Side-chain changes in a nanobody designed against a RelE/ParE family toxin

The starting design is a 118-residue nanobody that sits against a helical face and a neighbouring strand of its target, a type II toxin-antitoxin system RelE/ParE family toxin from Bacillota. All structures and binding outcomes here are computed, not measured.

Target sequence: MMDTFSVVFYETLSGDKPAKVFLNELSDKQRAKTIRDLKILELYGNRLREPQSKYLEEGIYELRTKQGSNISSILYFFFVGKCIVLTNGFVKKSMKTPKDAITLAVKYKKDYIERYR

Starting nanobody: QVQLVESGGGLVQAGGSLRLSCAASRSISGISLMGWYRQAPGKQRELVADILRSGFTVYADSVKGRFTIARDNAKNTAYLQMNSLKPEDTAVYYCNAIQMDGRIEELWGQGTQVTVSS

Here is the predicted structure of the unmutated complex.
């Protein structure tokens, strides 16, 4: 039973899990659907494609969950051993992907890799 | 390893009722979503109902108004009350839970058979 990915939350040195905090701040309806999409990400891993998943830059991917007119996004990267690490999340208010969210995800990715090298 | 254990399945006549229960094999934290899926012979597993820790529920259209899901957060236990059962409800019912602690982990029960005779 090891043909699926493991999905983990990135944890800062202080113990915060930014993507988990984001999930807990969503409305019940958006959160339930986002949790189901995370199950799909766990099952499909790197086989997940548009419109649910989009590559951004520097190994950062975006999981998109639509609920009505709202789009919630969780950023993630792949790590060794079929591991997916969730870095942070945001709600899209426009067609743009916020650059500061991507920059933060890249920072978290570098920190994670340094700690688990 | 944590396992989910279902109970309450069985054979019932059409129009009858059953109540399924699902509990974790040991106390665990971080269960965000609990629910049931079902699989009839030759068909894909489908969502029946699920429920967030907050009490927010989702039902498949085919069971709305007949099935009710509830959970006891302190006991990490979910319940599915199935009323007005139809032969097409015949399936193996699987409990499912999503644990969100340090990682996202999907937990499945072994399944319990529900058979509805006409």
């Amino acid at each position: 039973m090891m043909d699926t990915f493991s999905v983990v939350f990135y944890e800062t040195l202080s113990g915060d899990k930014p993507a988990k905090v984001f999930l807990n701040e969503l409305s019940d309806k958006q959160r339930a659907k986002t949790i189901r999409d995370l199950k799909i990400l766990e099952l499909y891993g790197n086989r997940l494609r548009e419109p649910q998943s989009k590559y951004l830059e520097e190994g950062i991917y975006e999981l998109r969950t639509k609920q009505g007119s709202n789009i919630s996004s969780i950023l993630y990267f792949f790590f060794v051993g079929k591991c997916i690490v969730l870095t942070n999340g945001f709600v899209k208010k426009s067609m743009k992907t916020p650059k500061d969210a991507i920059t933060l995800a890249v920072k978290y990715k570098k920190d994670y890799i340094e700690r688990y090298r | 390893q944590v396992q989910l254990v279902e109970s309450g399945g069985g054979l019932v006549q059409a129009g009858g009722s059953l109540r399924l229960s699902c509990a974790a094999s040991r106390s665990i934290s971080g269960i965000s979503l609990m629910g049931w899926y079902r699989q009839a012979p030759g068909k894909q597993r489908e969502l029946v109902a699920d429920i967030l820790r907050s009490g927010f529920t989702v039902y498949a259209d085919s069971v709305k108004g007949r099935f009710t899901i509830a959970r006891d957060n302190a006991k990490n236990t979910a319940y599915l009350q199935m009323n007005s059962l139809k032969p097409e409800d015949t399936a193996v019912y699987y409990c499912n839970a999503i644990q969100m602690d340090g990682r996202i982990e999907e937990l499945w029960g072994q399944g319990t058979q529900v058979t509805v005779s006409s």

Numbering is sequential along each chain, not by an antibody scheme. The nanobody's CDR2 lies along the target helix from Asp28 to Arg36. Its CDR1 residue Leu33 rests on target Ile35, and its framework Tyr37 hydrogen-bonds to target Lys39. CDR3 pairs with the target backbone at Val7 and Phe9 and reaches across to the helix. Each variant is compared with the reference, the best design so far.

The first variant puts arginine in place of Phe56 and tryptophan in place of Val58, both in CDR2. Phe56 covers target Asp28, Lys29 and Ala32, while Val58 only grazes target Arg36. Predicted binding trails far behind the reference. No reliable pose emerges. Losing the phenyl ring or adding bulk nearby could be responsible, but the effects cannot be separated.

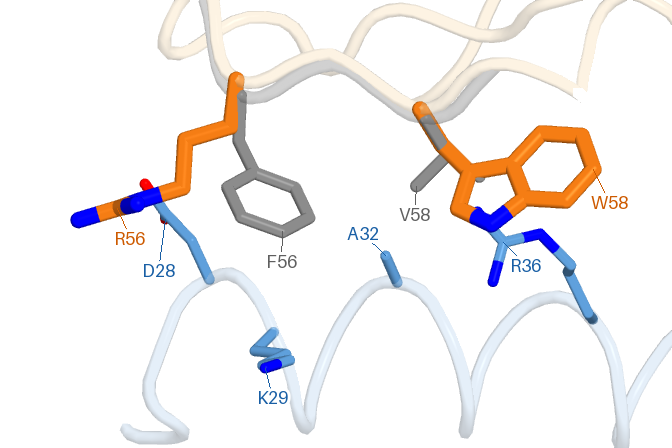
Arginine in place of Phe56 and tryptophan in place of Val58, overlaid on the earlier pose, with old side chains gray, new ones orange, and target Asp28, Lys29, Ala32 and Arg36 blue. Throughout, dashed lines are the polar contacts of just the one model drawn; some don't hold up in repeat predictions, and the text doesn't count them.

Also in CDR2, arginine is tried in place of Leu52, which lies against target Asp28 and Ala32. The change is predicted to be strongly affinity-reducing. The nanobody cannot be placed with confidence. Despite the nearby acid, a long, charged side chain may fit poorly this close to the helix.

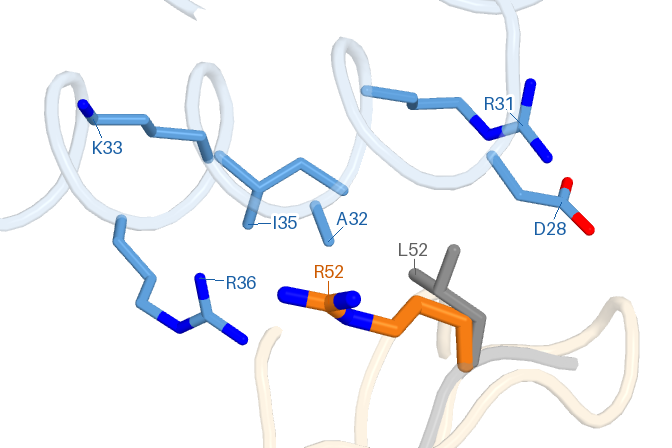
Arginine in place of Leu52, overlaid on the earlier pose near target Asp28, Arg31 and Ala32.

Tyrosine in place of Leu52 offers a ring to the same target residues, Asp28 and Ala32. It is expected to weaken the complex greatly. Again there is no dependable pose, and the two results together suggest limited room here.

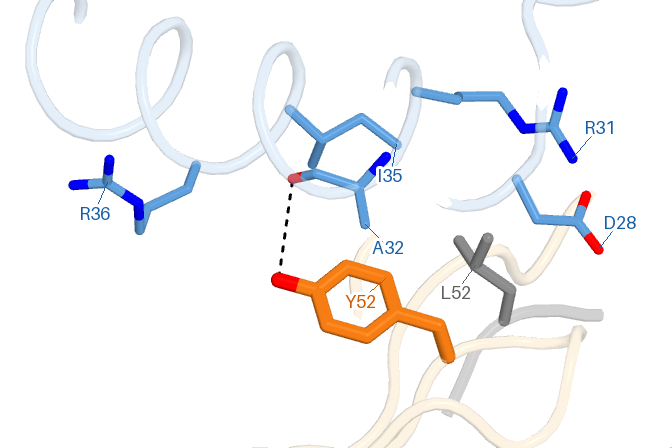
Tyrosine in place of Leu52, with target Asp28, Arg31 and Ala32.

In CDR3, lysine goes in place of Glu106, which forms a salt bridge with target Lys39 but also sits near the like charge of target Glu42. Modelled binding falls far short of the reference. The binding geometry is unresolved, but pairing with target Lys39 plausibly matters more than relieving repulsion between the acids.

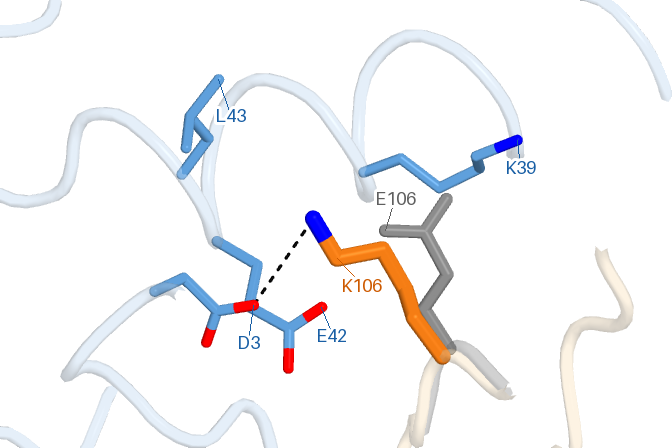
Lysine in place of Glu106, with target Lys39 and Glu42.

Glycine in place of Arg103 removes a CDR3 side chain that leans on target Val8. The change is computed to be roughly affinity-neutral and is not kept. Glycine only brushes target Val7, Val8 and Phe9, while binder Asp101 gains a backbone hydrogen bond to target Lys20. Either the arginine contributes little or the new bond offsets its loss.

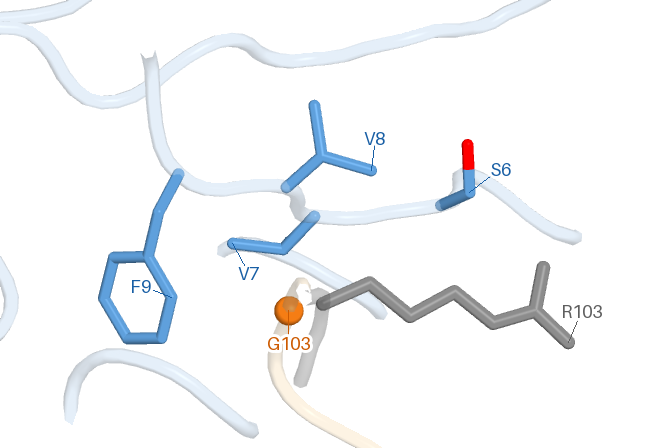
Glycine in place of Arg103, beside target Ser6, Val7, Val8 and Phe9.

Valine in place of Ile98 trims one carbon from a CDR3 residue that contacts target Ile35 and Lys39. This is expected to strengthen the complex, and the variant becomes the reference. Valine touches the same residues, so the contacts do not explain the gain; the smaller side chain may simply settle more easily.

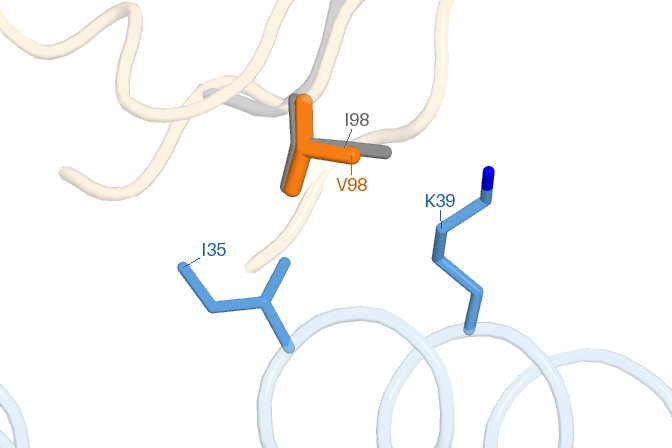
Valine in place of Ile98, with target Ile35 and Lys39.

With Val98 carried forward, glutamine goes in place of Ile104. This CDR3 isoleucine shares a backbone hydrogen bond with target Val7 and nestles among target Val7, Phe9 and Leu38. Predicted binding drops far below the reference. No convincing pose is found, probably because a polar amide is a poor match for that hydrophobic patch.

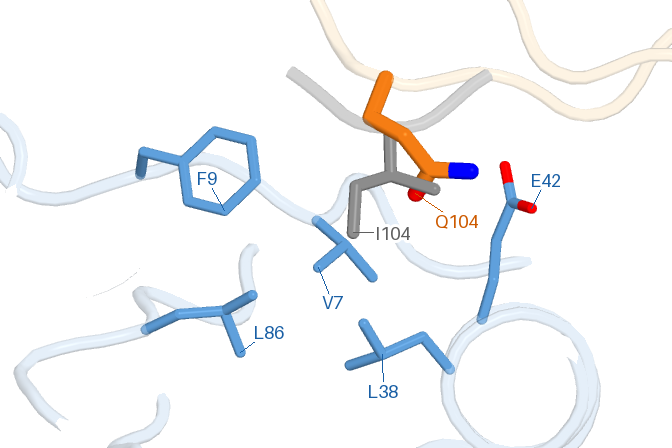
Glutamine in place of Ile104, overlaid on the earlier pose near target Val7, Phe9 and Leu38.

Tyrosine in place of Ile104 presents a ring to the same patch. The prediction marks it as strongly affinity-reducing. Tyrosine keeps the backbone bond and the contacts with target Val7 and Leu38, but leaves target Phe9 and reaches target Lys39 and Glu42. It may be too large for the space that isoleucine fills.

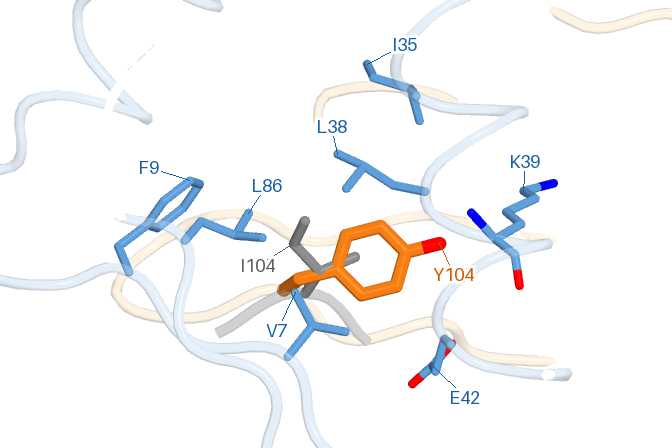
Tyrosine in place of Ile104, with target Val7, Phe9, Leu38, Lys39 and Glu42.

The next variant combines arginine in place of Ser32, a CDR1 residue in faint contact with target Ile35, and phenylalanine in place of Leu52, which meets target Asp28 and Ala32. The pair is expected to weaken the complex severely. The pose is uncertain. Crowding at binder position 52 would fit the earlier results, though the arginine may also contribute.

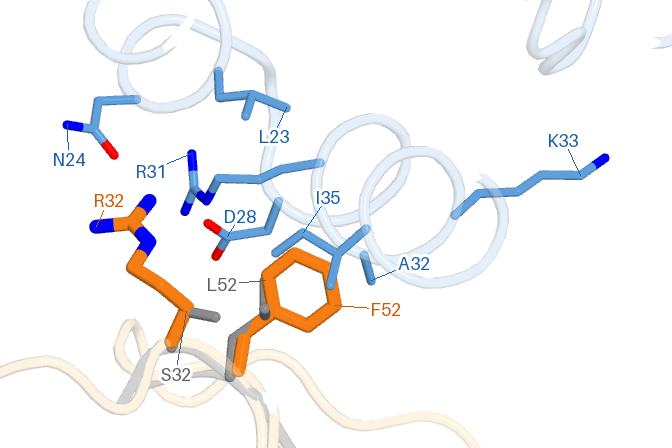
Arginine in place of Ser32 and phenylalanine in place of Leu52, overlaid on the earlier pose near target Asp28, Ala32 and Ile35.

Glutamine in place of Asp50 is paired with tyrosine in place of Leu52. In the reference, these CDR2 residues respectively form a salt bridge with target Arg36 and touch target Asp28 and Ala32. Computed binding lags far behind the reference. No stable placement is predicted. Since the tyrosine alone is already very unfavourable, the value of the salt bridge remains unknown.

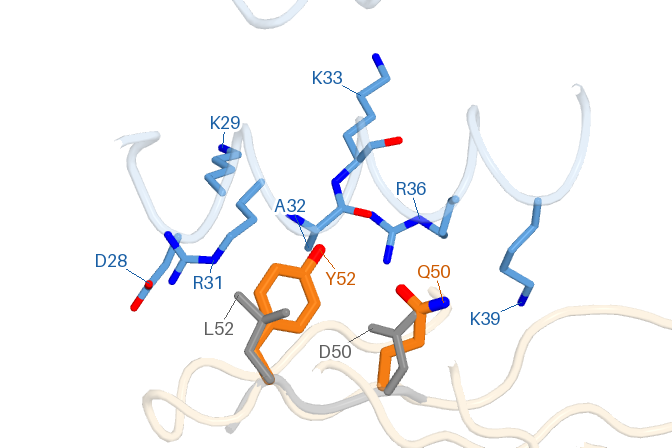
Glutamine in place of Asp50 and tyrosine in place of Leu52, overlaid on the earlier pose near target Asp28, Ala32 and Arg36.

Phenylalanine in place of Ser32 enlarges the CDR1 residue that skims target Ile35. The change is predicted to be affinity-reducing. The ring does lie against that isoleucine, so added contact is not enough. Accommodating its bulk may cost more than the packing returns.

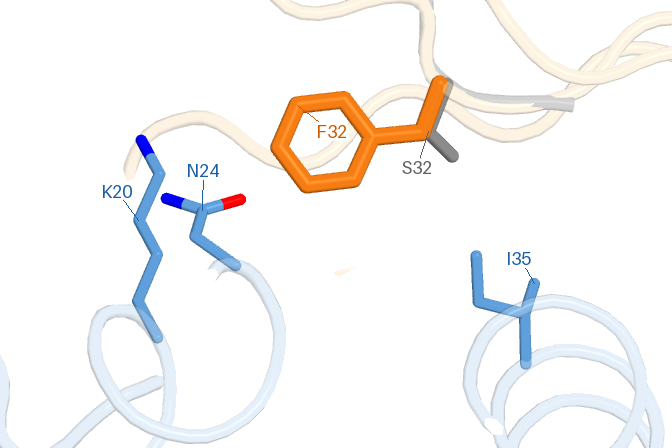
Phenylalanine in place of Ser32, with target Lys20, Asn24 and Ile35.

Three changes come together: aspartate in place of Phe56, glutamine in place of Met100 and histidine in place of Glu106. Phe56 covers target Asp28, Lys29 and Ala32, and Glu106 pairs with target Lys39. Met100, in CDR3, contacts target Phe9, Leu23 and Ile35 and makes a backbone hydrogen bond to target Lys20. The complex is expected to be much weaker. There is no trustworthy pose, and the loss of either hydrophobic side chain or of the salt bridge could be the cause.

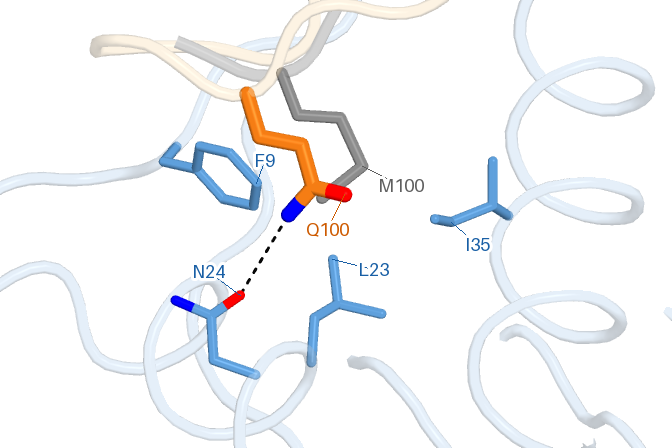
Glutamine in place of Met100, with target Phe9, Leu23 and Ile35.

Another CDR3 variant has glutamate in place of Asp101 and aspartate in place of Gly102. Asp101 hardly reaches target Phe9, Lys17 and Lys20, while Gly102 bonds backbone to backbone with target Phe9. Predicted binding surpasses that of the reference, and both changes are carried forward. Glu101 makes a salt bridge and a backbone hydrogen bond with target Lys20. Asp102 keeps the strand bond and pairs with target Lys17, although it lies near target Glu11. The new salt bridges probably outweigh that repulsion, but neither change can be credited alone.

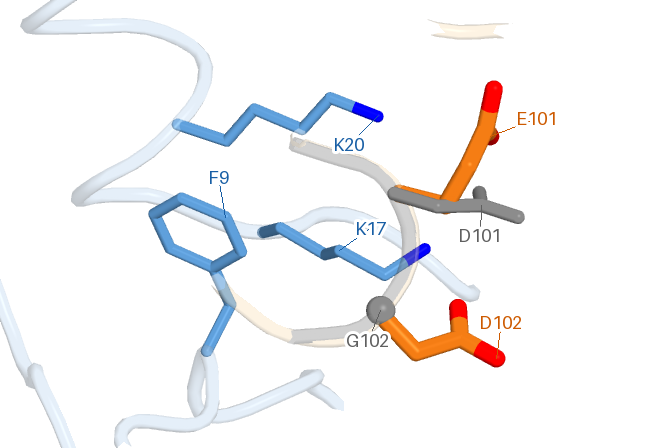
Glutamate in place of Asp101 and aspartate in place of Gly102, with target Phe9, Lys17 and Lys20.

Leucine in place of Ile104 moves the branch point of the side chain facing target Val7, Phe9 and Leu38. It is modelled as about affinity-neutral, so the reference keeps isoleucine. Leucine loses contact with target Phe9 but holds the other two and the backbone bond. Aliphatic character and moderate size therefore seem more important than touching that ring.

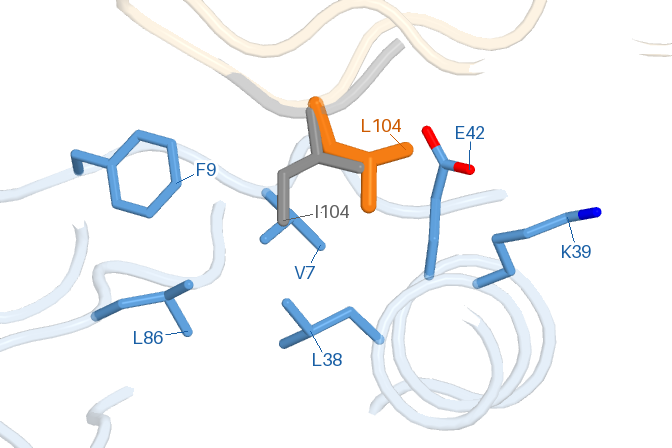
Leucine in place of Ile104, with target Val7, Phe9 and Leu38.

Leucine in place of Phe56 removes the CDR2 ring lying over target Asp28, Lys29 and Ala32. This is expected to weaken the complex sharply. Leucine retains the first two contacts but misses target Ala32, and binder Val58 now meets target Arg36. A broad, flat ring may cover this surface in a way that a branched chain cannot.

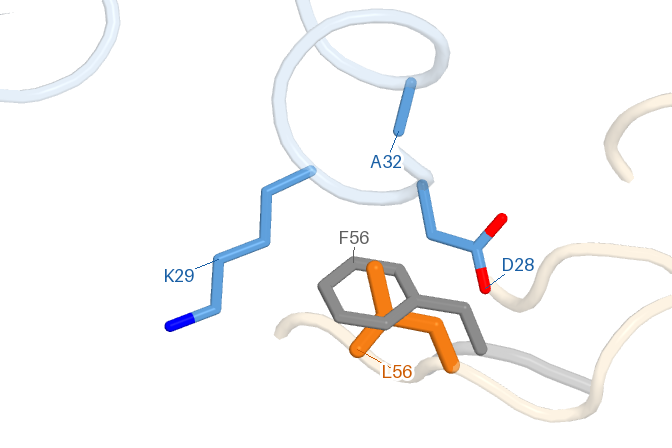
Leucine in place of Phe56, with target Asp28, Lys29 and Ala32.

Tyrosine in place of Phe56 adds a hydroxyl to the ring on that same surface. Predicted binding resembles that of the reference, which stays as it is. Tyrosine keeps the contacts with target Asp28, Lys29 and Ala32, and binder Val58 again meets target Arg36. The ring appears to be what counts.

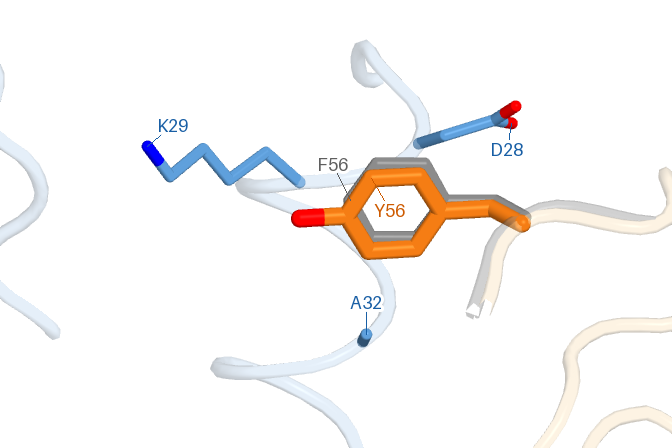
Tyrosine in place of Phe56, with target Asp28, Lys29 and Ala32.

Arginine in place of Leu52 and lysine in place of Glu106 are now combined, altering the contact with target Asp28 and Ala32 and the salt bridge to target Lys39. The combination is computed to be strongly affinity-reducing. As with each change alone, no clear pose results, and nothing suggests that one compensates for the other.

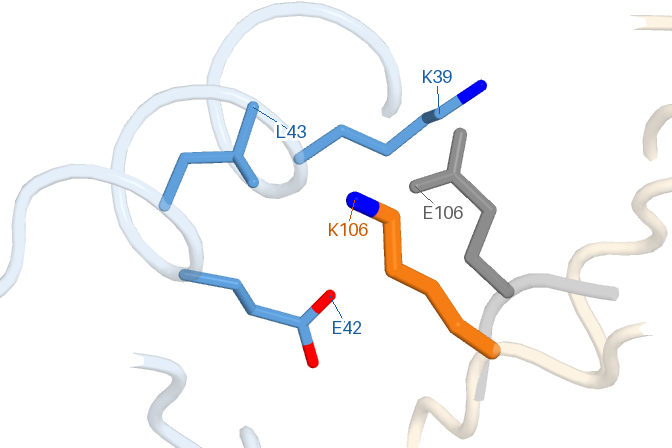
Lysine in place of Glu106, with target Lys39, Glu42 and Leu43.

Aspartate in place of Arg53 reverses the charge of a CDR2 residue with no consistent target contact. It is expected to strengthen the complex and joins the reference. Asp53 forms a salt bridge with target Arg31, which binder Leu52 now also touches. The likely reason is that an attractive pair replaces two nearby positive charges.

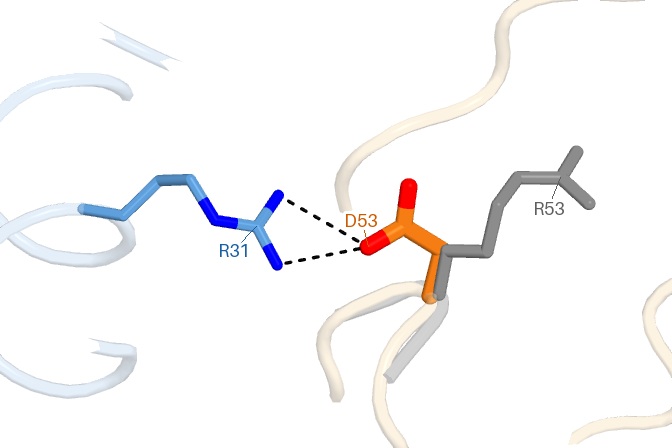
Aspartate in place of Arg53, with target Arg31.

A further variant has asparagine in place of Val58, leucine in place of Met100 and leucine in place of Ile104. Val58 grazes target Arg36, Met100 contacts target Phe9, Leu23 and Ile35, and Ile104 lies among target Val7, Phe9 and Leu38. Modelled binding exceeds that of the reference, and all three changes are kept. Asn58 remains peripheral. Leu100 gives up target Leu23, Leu104 trades target Phe9 for target Lys39, and both keep their backbone hydrogen bonds. The leucines may fit better together, but the contacts offer no clear explanation and no single change earns the credit.

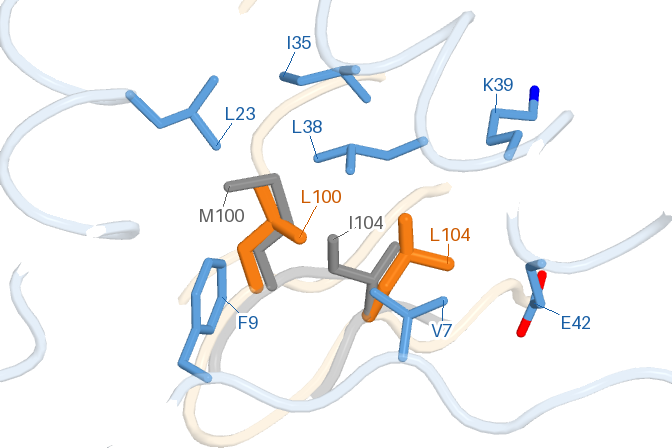
Leucines in place of Met100 and Ile104, with target Val7, Phe9, Leu23, Ile35, Leu38 and Lys39.

This variant is the best overall, with a confidently modelled interface and predicted binding far better than at the start. Its new residues are Asp53, Asn58, Val98, Leu100, Glu101, Asp102 and Leu104.

Final nanobody: QVQLVESGGGLVQAGGSLRLSCAASRSISGISLMGWYRQAPGKQRELVADILDSGFTNYADSVKGRFTIARDNAKNTAYLQMNSLKPEDTAVYYCNAVQLEDRLEELWGQGTQVTVSS

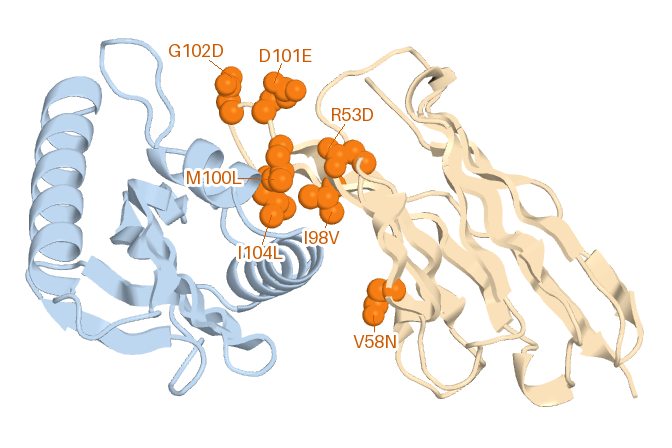
The final complex, with the target pale blue, the nanobody pale orange and the side chains that differ from the start as orange spheres.

Against this target, the predictions favor a compact hydrophobic centre bordered by acids. On the binder, that means leucine at 52, phenylalanine or tyrosine at 56, valine at 98, leucine or methionine at 100, and leucine or isoleucine at 104, with the backbone at 102 and 104 bonded to the target strand. Acids at binder positions 53, 101, 102 and 106 pair with target Arg31, Lys20, Lys17 and Lys39, respectively. Binder Asp50 likewise meets target Arg36, though its contribution is not isolated, while the side chain at binder position 103 appears dispensable.

The predictions disfavor bulky residues at binder positions 32 and 52, loss of the ring at 56, a polar or oversized side chain at 104, and a positive charge at 106. They reward fitting the existing hydrophobic surface closely and meeting the target's basic residues with acids.